The binder covers a stretch of β-sheet and its bordering loops on a DUF806 family protein from Lactobacillaceae. This surface mixes hydrophobic side chains with polar and acidic ones, and the binder, a 65-residue minibinder, meets it with four strands and their loops. Nothing here is tested by assay: all structures and effects on binding are model predictions.

Target sequence: MTAVKEMADLLTSAGIPGVDHVYDTMLPGGKHASVKTTDVLVTDVVETFDDYGSDVSTTKQRTVALNIFYGTESSANADTVEDSLVSFLSMHGWACVYSPGHTIDPDTSQLSKVMQFKNLKNRKEVE

Starting binder: SDYRNRIHLIAAYIRMADGSRRFVQLFRLPRGYLLIIYDENGEPLQRRVTERDPIYRKMMYLRNQ

The two are predicted to dock like this:
Amino acid sequence: MTAVKEMADLLTSAGIPGVDHVYDTMLPGGKHASVKTTDVLVTDVVETFDDYGSDVSTTKQRTVALNIFYGTESSANADTVEDSLVSFLSMHGWACVYSPGHTIDPDTSQLSKVMQFKNLKNRKEVE
Amino acid sequence: SDYRNRIHLIAAYIRMADGSRRFVQLFRLPRGYLLIIYDENGEPLQRRVTERDPIYRKMMYLRNQ
Repeated sequence: MTAVKEMADLLTSAGIPGVDHVYDTMLPGGKHASVKTTDVLVTDVVETFDDYGSDVSTTKQRTVALNIFYGTESSANADTVEDSLVSFLSMHGWACVYSPGHTIDPDTSQLSKVMQFKNLKNRKEVE
Repeated sequence: SDYRNRIHLIAAYIRMADGSRRFVQLFRLPRGYLLIIYDENGEPLQRRVTERDPIYRKMMYLRNQ
């Protein structure tokens, strides 16, 4: 199971207040594609070897990004949703490692956010 | 037709001409493409681009690896 799928499944089952839908590849089109709901799109992050530590051979770390598109009709406070995501995921072994500033969608005016998480169990298993 | 507000194409760390390494996201919008480039302080710079944009091309090259 990929880290992206694992994260998406975890968030789908979590019932985090203010998160209406979770997706793991693309936001869907068609009847249910809406800017009104708060949607989270889970993606991976491509990292190059230029930043790889020279002295360590390790199990590859996976970085997962949450792309949050806040619904235009949602009453959810973005800071509250983001704090809940960090808190919940930390309890499930995912540390937030990057949380830059918000953006505004140039077409829909939705507030959006990216947050990056790494799995805390990224080393080979210890007995 | 398939209207989507934003389709994620790739997110990657890119080395810029000044030597800095920045997080970049590339999305497909209903009309065109959106690049979001984050500075050292996490401040986003976003702009709509075409397929001729050098950073778009670099991101798509990485995506197609």

At the start, the binder's first strand makes backbone hydrogen bonds with target V46, binder F23 lies in a largely hydrophobic patch, and binder R6 and R48 pair with target D105 and D107. Each candidate alters the parent sequence, meaning the best binder so far.

## Candidate 1

Given R21->H and F23->I, the variant is expected to fall far short of the parent sequence in binding. Both sit in the second strand, where R21 only grazes target E47 but F23 rests against target V45, Y98, V114 and Q116. The variant has no reliable docked structure. Isoleucine probably cannot cover the patch as a flat ring does, although the paired changes leave the cause open.

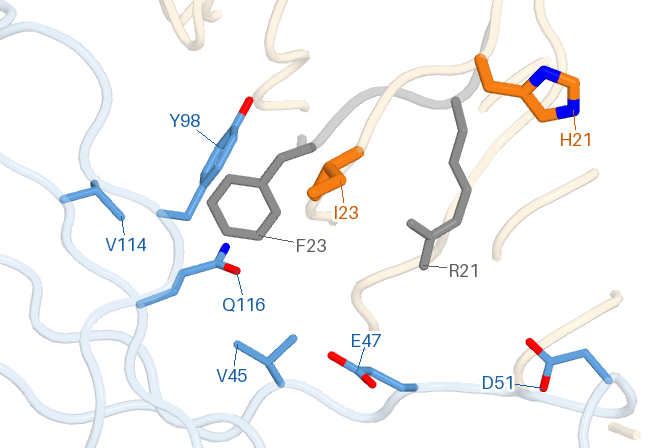
Binder F23->I and R21->H near target V45, E47, Y98, V114 and Q116, with old side chains in gray, new ones in orange and target residues in blue. Throughout, dashed lines are the polar contacts of just the one model drawn; the text goes by what most predictions agree on, which may be fewer bonds.

## Candidate 2

Following L29->R, predicted binding is enhanced. The leucine, in the loop after the second strand, merely brushes target P106 and D107, whereas arginine forms a salt bridge with D107. A long, positive side chain appears to suit this acidic target loop. The change is carried forward.

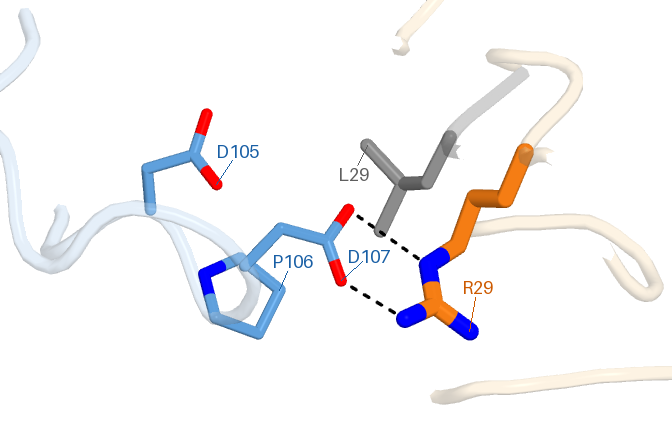
Binder L29->R beside target D105, P106 and D107.

## Candidate 3

The pairing of R21->K and L34->V rates as a large setback for predicted binding. In the parent sequence, R21 hydrogen bonds to the backbone of target T48, and third-strand L34 lightly touches target P106. The binder now shifts: K21 pairs with target D105 and D107, V34 has no stable contact, and binder R4 and R6 lose their salt bridges. Lysine keeps the charge but has less reach and hydrogen-bonding capacity than arginine, which may loosen the original placement.

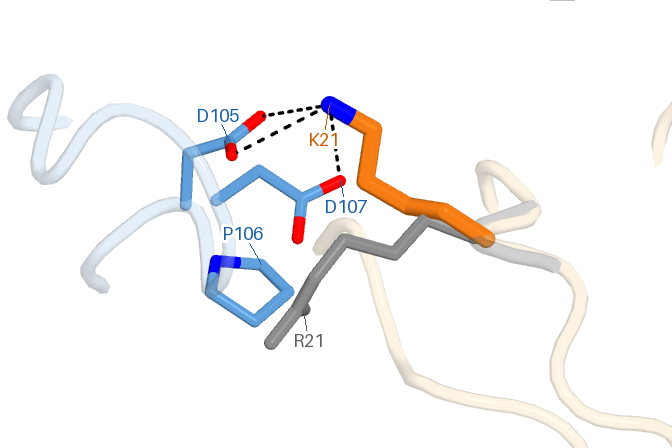
Binder R21->K with target D105, P106 and D107, the old binder overlaid on the new pose.

## Candidate 4

For I10->N, the predicted outcome is a large loss of affinity. I10, in the first strand, packs against target V46, next to the backbone pairing between the proteins. With asparagine, no dependable pose emerges. This single change suggests that the strand pairing needs hydrophobic support, which a polar amide cannot supply.

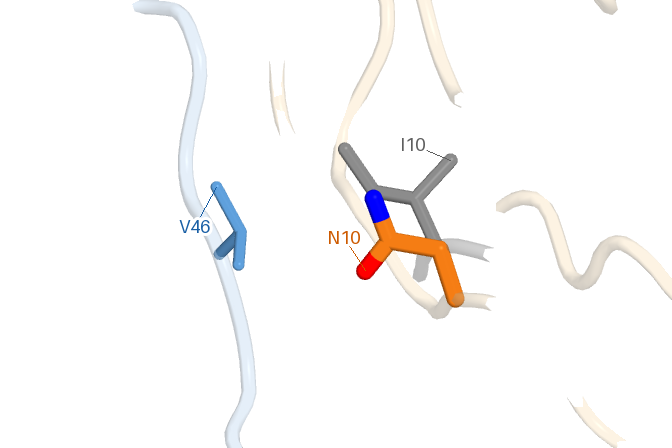
Binder I10->N next to target V46.

## Candidate 5

The binder with Q46->L and L62->E should, by prediction, bind less tightly than the parent sequence. Fourth-strand Q46 packs against target T103 and hydrogen bonds to the backbone of target I104. Leucine keeps the packing and reaches target P106, but cannot make that bond. In the helix, E62 skims target T48 and F49, where L62 has no lasting contact. Either the lost bond or added negative charge near an acidic surface could be responsible.

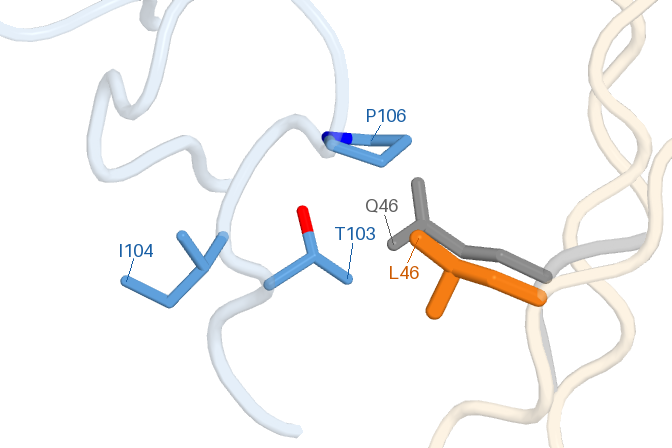
Binder Q46->L beside target T103, I104 and P106.

## Candidate 6

Given A17->P, the variant is expected to roughly equal the parent sequence in binding. Neither residue makes a persistent target contact from this loop, which seems to accommodate proline's restricted backbone. The parent sequence is retained.

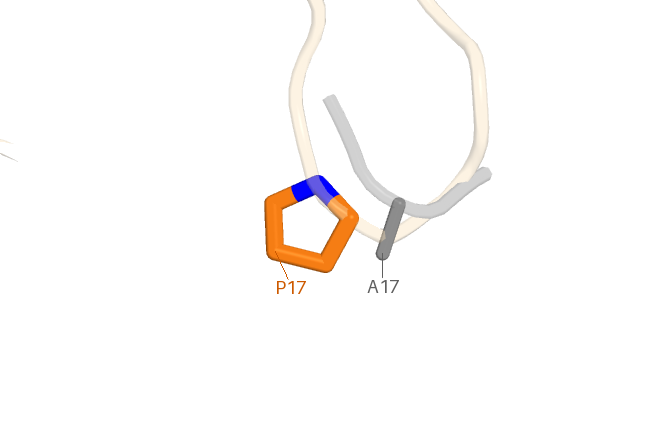
Binder A17->P, with no target residue near enough to be drawn.

## Candidate 7

Following L34->V and K58->R, predicted binding is essentially unaltered. Valine grazes target P106 much as leucine does, and helix position 58 gives up only a faint contact with target D51. Neither change is kept. Because V34 is tolerated here, R21->K becomes the likelier cause of the loss in candidate 3.

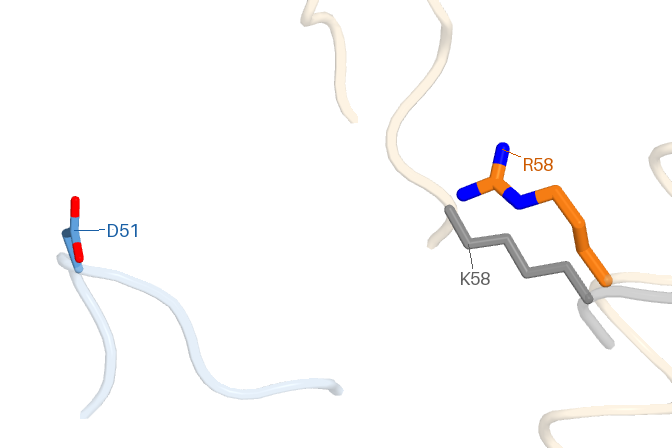
Binder K58->R near target D51.

## Candidate 8

Together, D2->A and R15->Y are judged strongly unfavorable for predicted binding. D2, in the N-terminal loop, makes a backbone hydrogen bond with target V35 that A2 does not retain. First-strand R15 forms a salt bridge with target D51, whereas tyrosine packs against target T48. The pose shifts and other N-terminal contacts are lost. Removing a positive charge from this acidic region is a plausible cause, but neither change is tried alone.

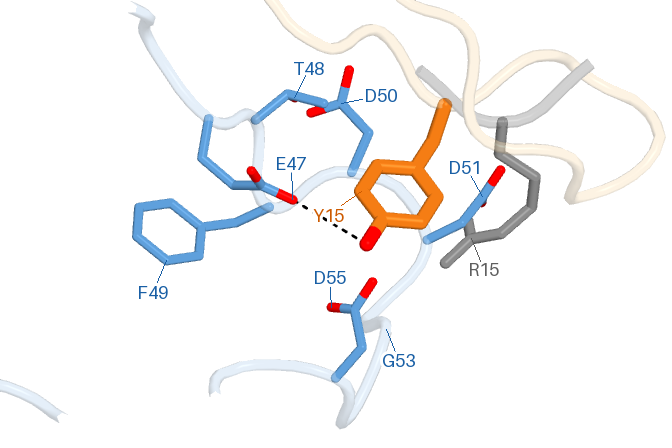
Binder R15->Y near target E47, T48, D50 and D51.

## Candidate 9

For I10->T and K58->N, the prediction is a steep drop in affinity, with no credible docked pose. K58 makes only marginal contact with target D51, so suspicion falls on position 10. Threonine keeps isoleucine's β-branching but offers target V46 a smaller, more polar surface. As with asparagine, the hydrophobic packing seems to be what is missing.

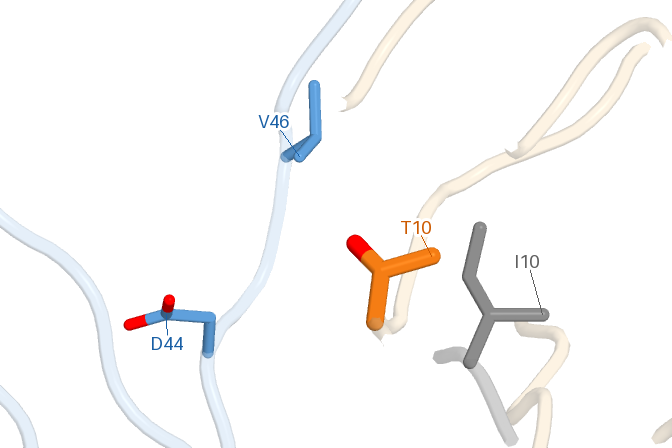
Binder I10->T beside target D44 and V46.

## Candidate 10

With N5->P and Y38->F, the binder is expected to hold the target less firmly than the parent sequence does. In the N-terminal loop, proline exchanges a light touch on target G30 for packing against target A33, and binder Y3 loses its contact with target G30. Third-strand F38 packs against target P100 and V114 just as tyrosine does. A stiffer loop or the missing hydroxyl may matter, but the contacts do not settle it.

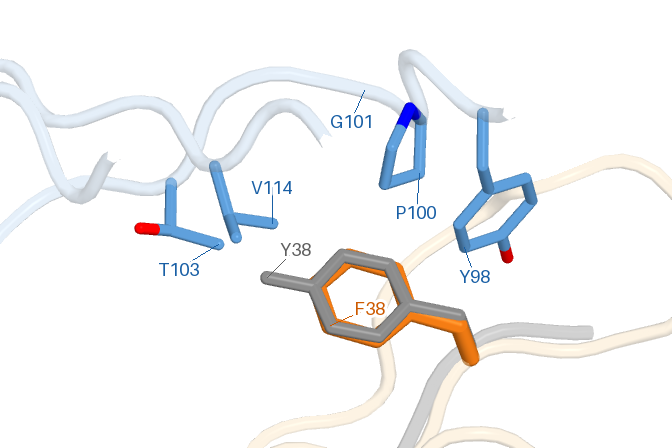
Binder Y38->F near target Y98, P100 and V114.

## Candidate 11

Given N5->E and I36->T, the variant is expected to surpass the parent sequence in binding. Position 5 loses its slight contact with target G30, and third-strand T36 only grazes target T103, against which isoleucine packs. Elsewhere, binder R4 trades its bonds to target A33 and D39 for packing on target T108, while binder R6 gains packing on target L27 and a hydrogen bond to target Q110. The direct contacts do not explain the gain, which may come from a resettled N-terminal loop. Both changes are carried forward.

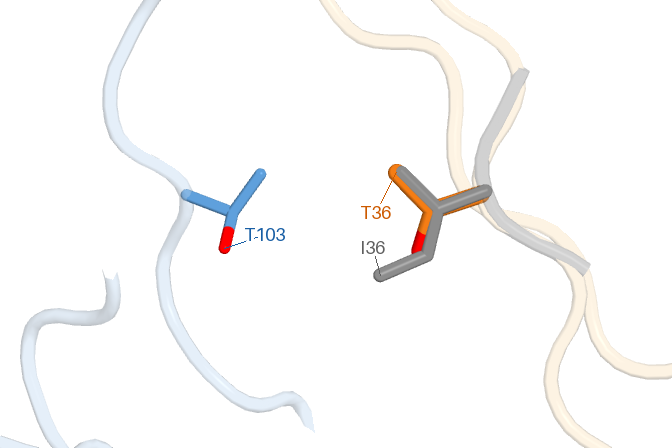
Binder I36->T next to target T103.

## Candidate 12

Following F27->L and R29->G, predicted binding is sharply reduced. In the parent sequence, second-strand F27 packs against target L41 and F69, and R29 now bridges to both target D105 and D107. Neither replacement keeps a stable contact. Leucine probably lacks the ring's reach, and glycine has no side chain to offer the aspartates; their shares of the loss cannot be separated.

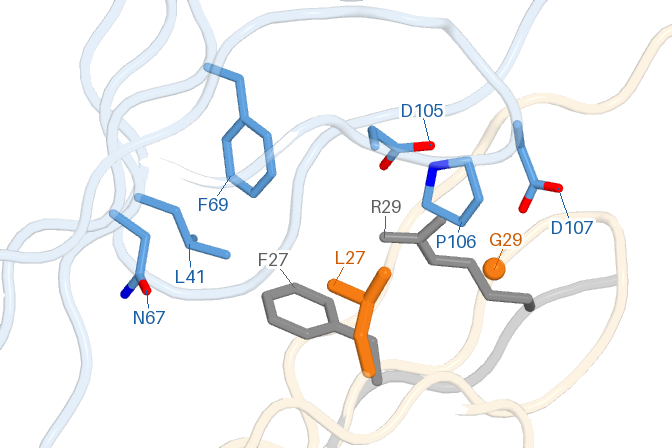
Binder F27->L and R29->G near target L41, F69, D105 and D107.

## Candidate 13

The combination of H8->Y and S20->R counts as an improvement in predicted binding. First-strand Y8 keeps histidine's packing against target T43 and adds hydrogen bonds to the backbone and side chain of target D44. Position 20, in the second strand, has no steady contact before or after. The longer, hydroxyl-bearing ring is the more visible explanation, although R20 could help through general attraction to the acidic target. Both changes enter the parent sequence.

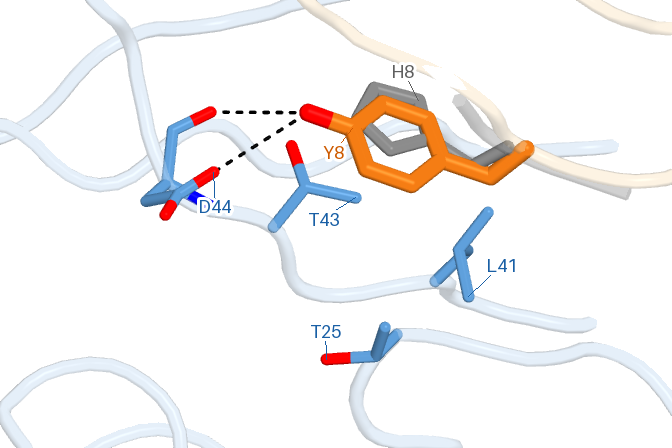
Binder H8->Y beside target L41, T43 and D44.

## Candidate 14

For R6->W and A12->S, the predicted result is much weaker affinity. Tryptophan keeps the loop's packing against target L27 and F69 and reaches target T108, but forfeits arginine's hydrogen bond to target Q110. First-strand S12 still packs against target V46 and adds a hydrogen bond to its backbone, while binder Y13 loses its own backbone bond there. Serine may compete with the strand pairing, and the bulky indole may fit poorly; neither effect is isolated.

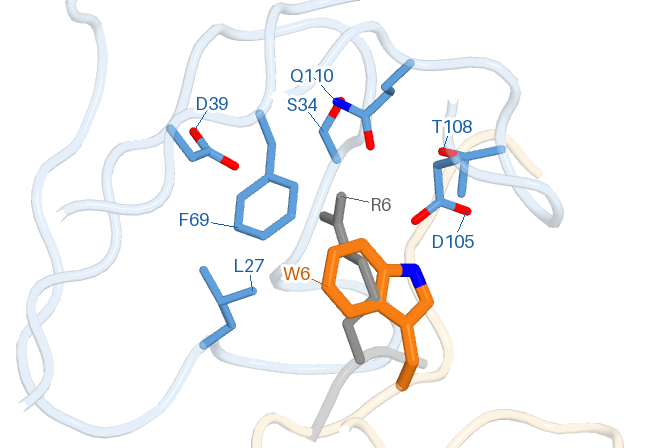
Binder R6->W near target L27, F69, T108 and Q110.

## Candidate 15

The binder with Y8->L and Y13->W is modelled to bind far more weakly than the parent sequence. Y8 normally engages target T43 and D44, while Y13 packs against target V45 and Q116 and hydrogen bonds to target V46 and Q116. The variant docks differently, with L8 by target V114 and Q116, and W13 against target M26, G30 and F69. Losing both first-strand hydroxyls, along with the altered shapes, probably undermines the original alignment.

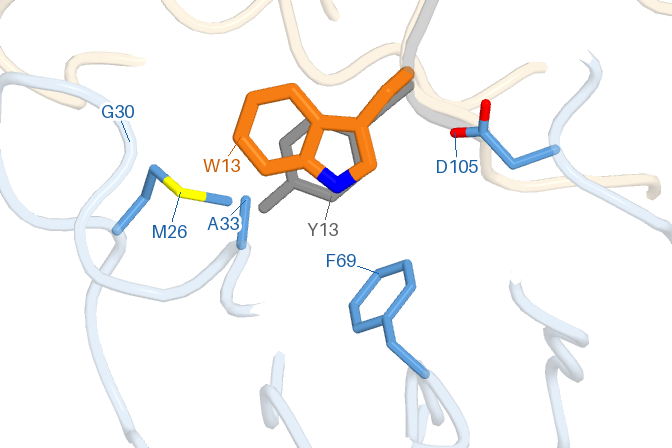
Binder Y13->W with target M26, G30 and F69, the old binder overlaid on the new pose.

## Candidate 16

Given P30->K and L62->E, the variant is expected to trail the parent sequence in binding. Loop position 30 loses a faint contact with target D107, and position 62 skims target T48 either way. Binder D2 gains contacts with target V35 and K36, while binder Y3 and R4 lose some of theirs. The contacts offer no clear explanation. L62->E also appears in candidate 5, making it suspect, though proline may help shape the loop that carries R29.

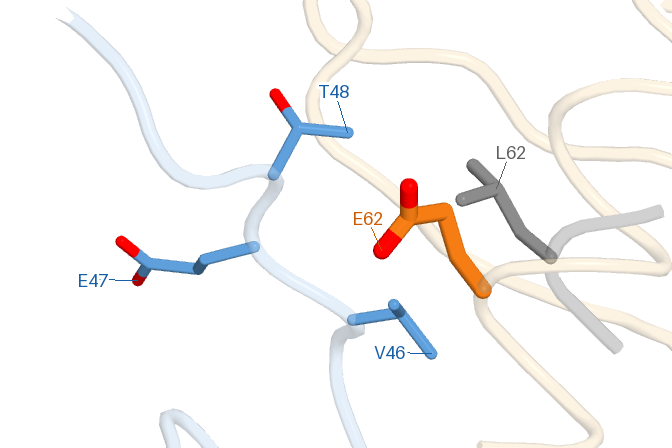
Binder L62->E near target V46, E47 and T48.

## Candidate 17

Following F23->T and R29->V, predicted binding is greatly reduced, and no trustworthy pose is found. The changes remove the ring against target V45, Y98, V114 and Q116 and the charge facing target D105 and D107. The starting binder docks without R29, so F23 is the likelier key loss: threonine, like isoleucine, is probably too small and wrongly shaped for the patch.

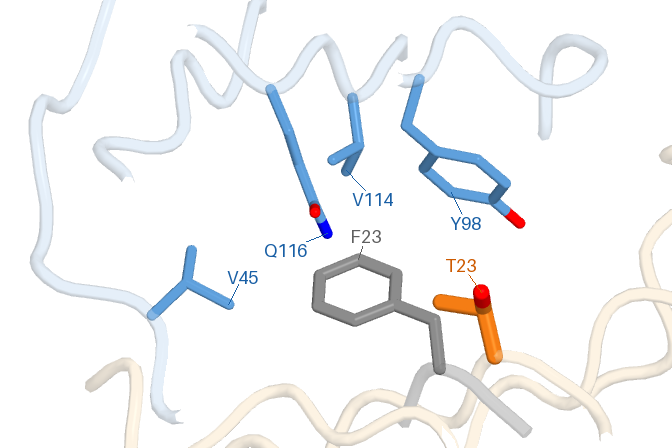
Binder F23->T near target V45, Y98, V114 and Q116.

## The final design

The best design is candidate 13, which carries N5->E, H8->Y, S20->R, L29->R and I36->T. It is predicted to bind far better than the starting binder, with a confidently modelled interface.

Final binder: SDYRERIYLIAAYIRMADGRRRFVQLFRRPRGYLLTIYDENGEPLQRRVTERDPIYRKMMYLRNQ

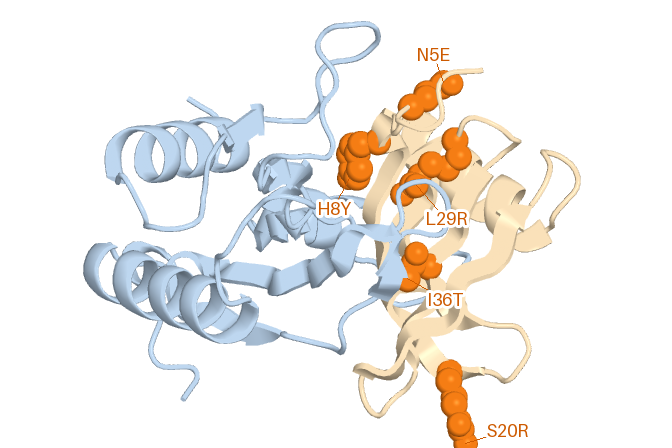
The final complex, with the target in pale blue, the binder in pale orange and side chains that differ from the start as orange spheres.

## What the predictions favor

The predictions favor a first strand that pairs with target V46 through the backbone of binder A11 and Y13, supported by hydrophobic I10 and small, nonpolar A12. Tyrosines at binder positions 8 and 13 combine packing with hydrogen bonds to target D44 and Q116, respectively. Aromatic rings also suit binder position 23, against target V45, Y98, V114 and Q116, and position 27, against target L41 and F69.

Around this core, the modelled interface favors arginine: at binder position 29 for target D105 and D107, at position 6 for target Q110, and probably at positions 15 and 21. Binder positions 17, 34 and 36 appear more forgiving.

The changes to avoid are polar residues at binder position 10, small or branched replacements for F23 and, less certainly, serine at position 12 or glutamate at position 62. Only the gain from R29 and the loss from N10 are isolated by single changes; the other preferences are inferred from paired changes and their contacts.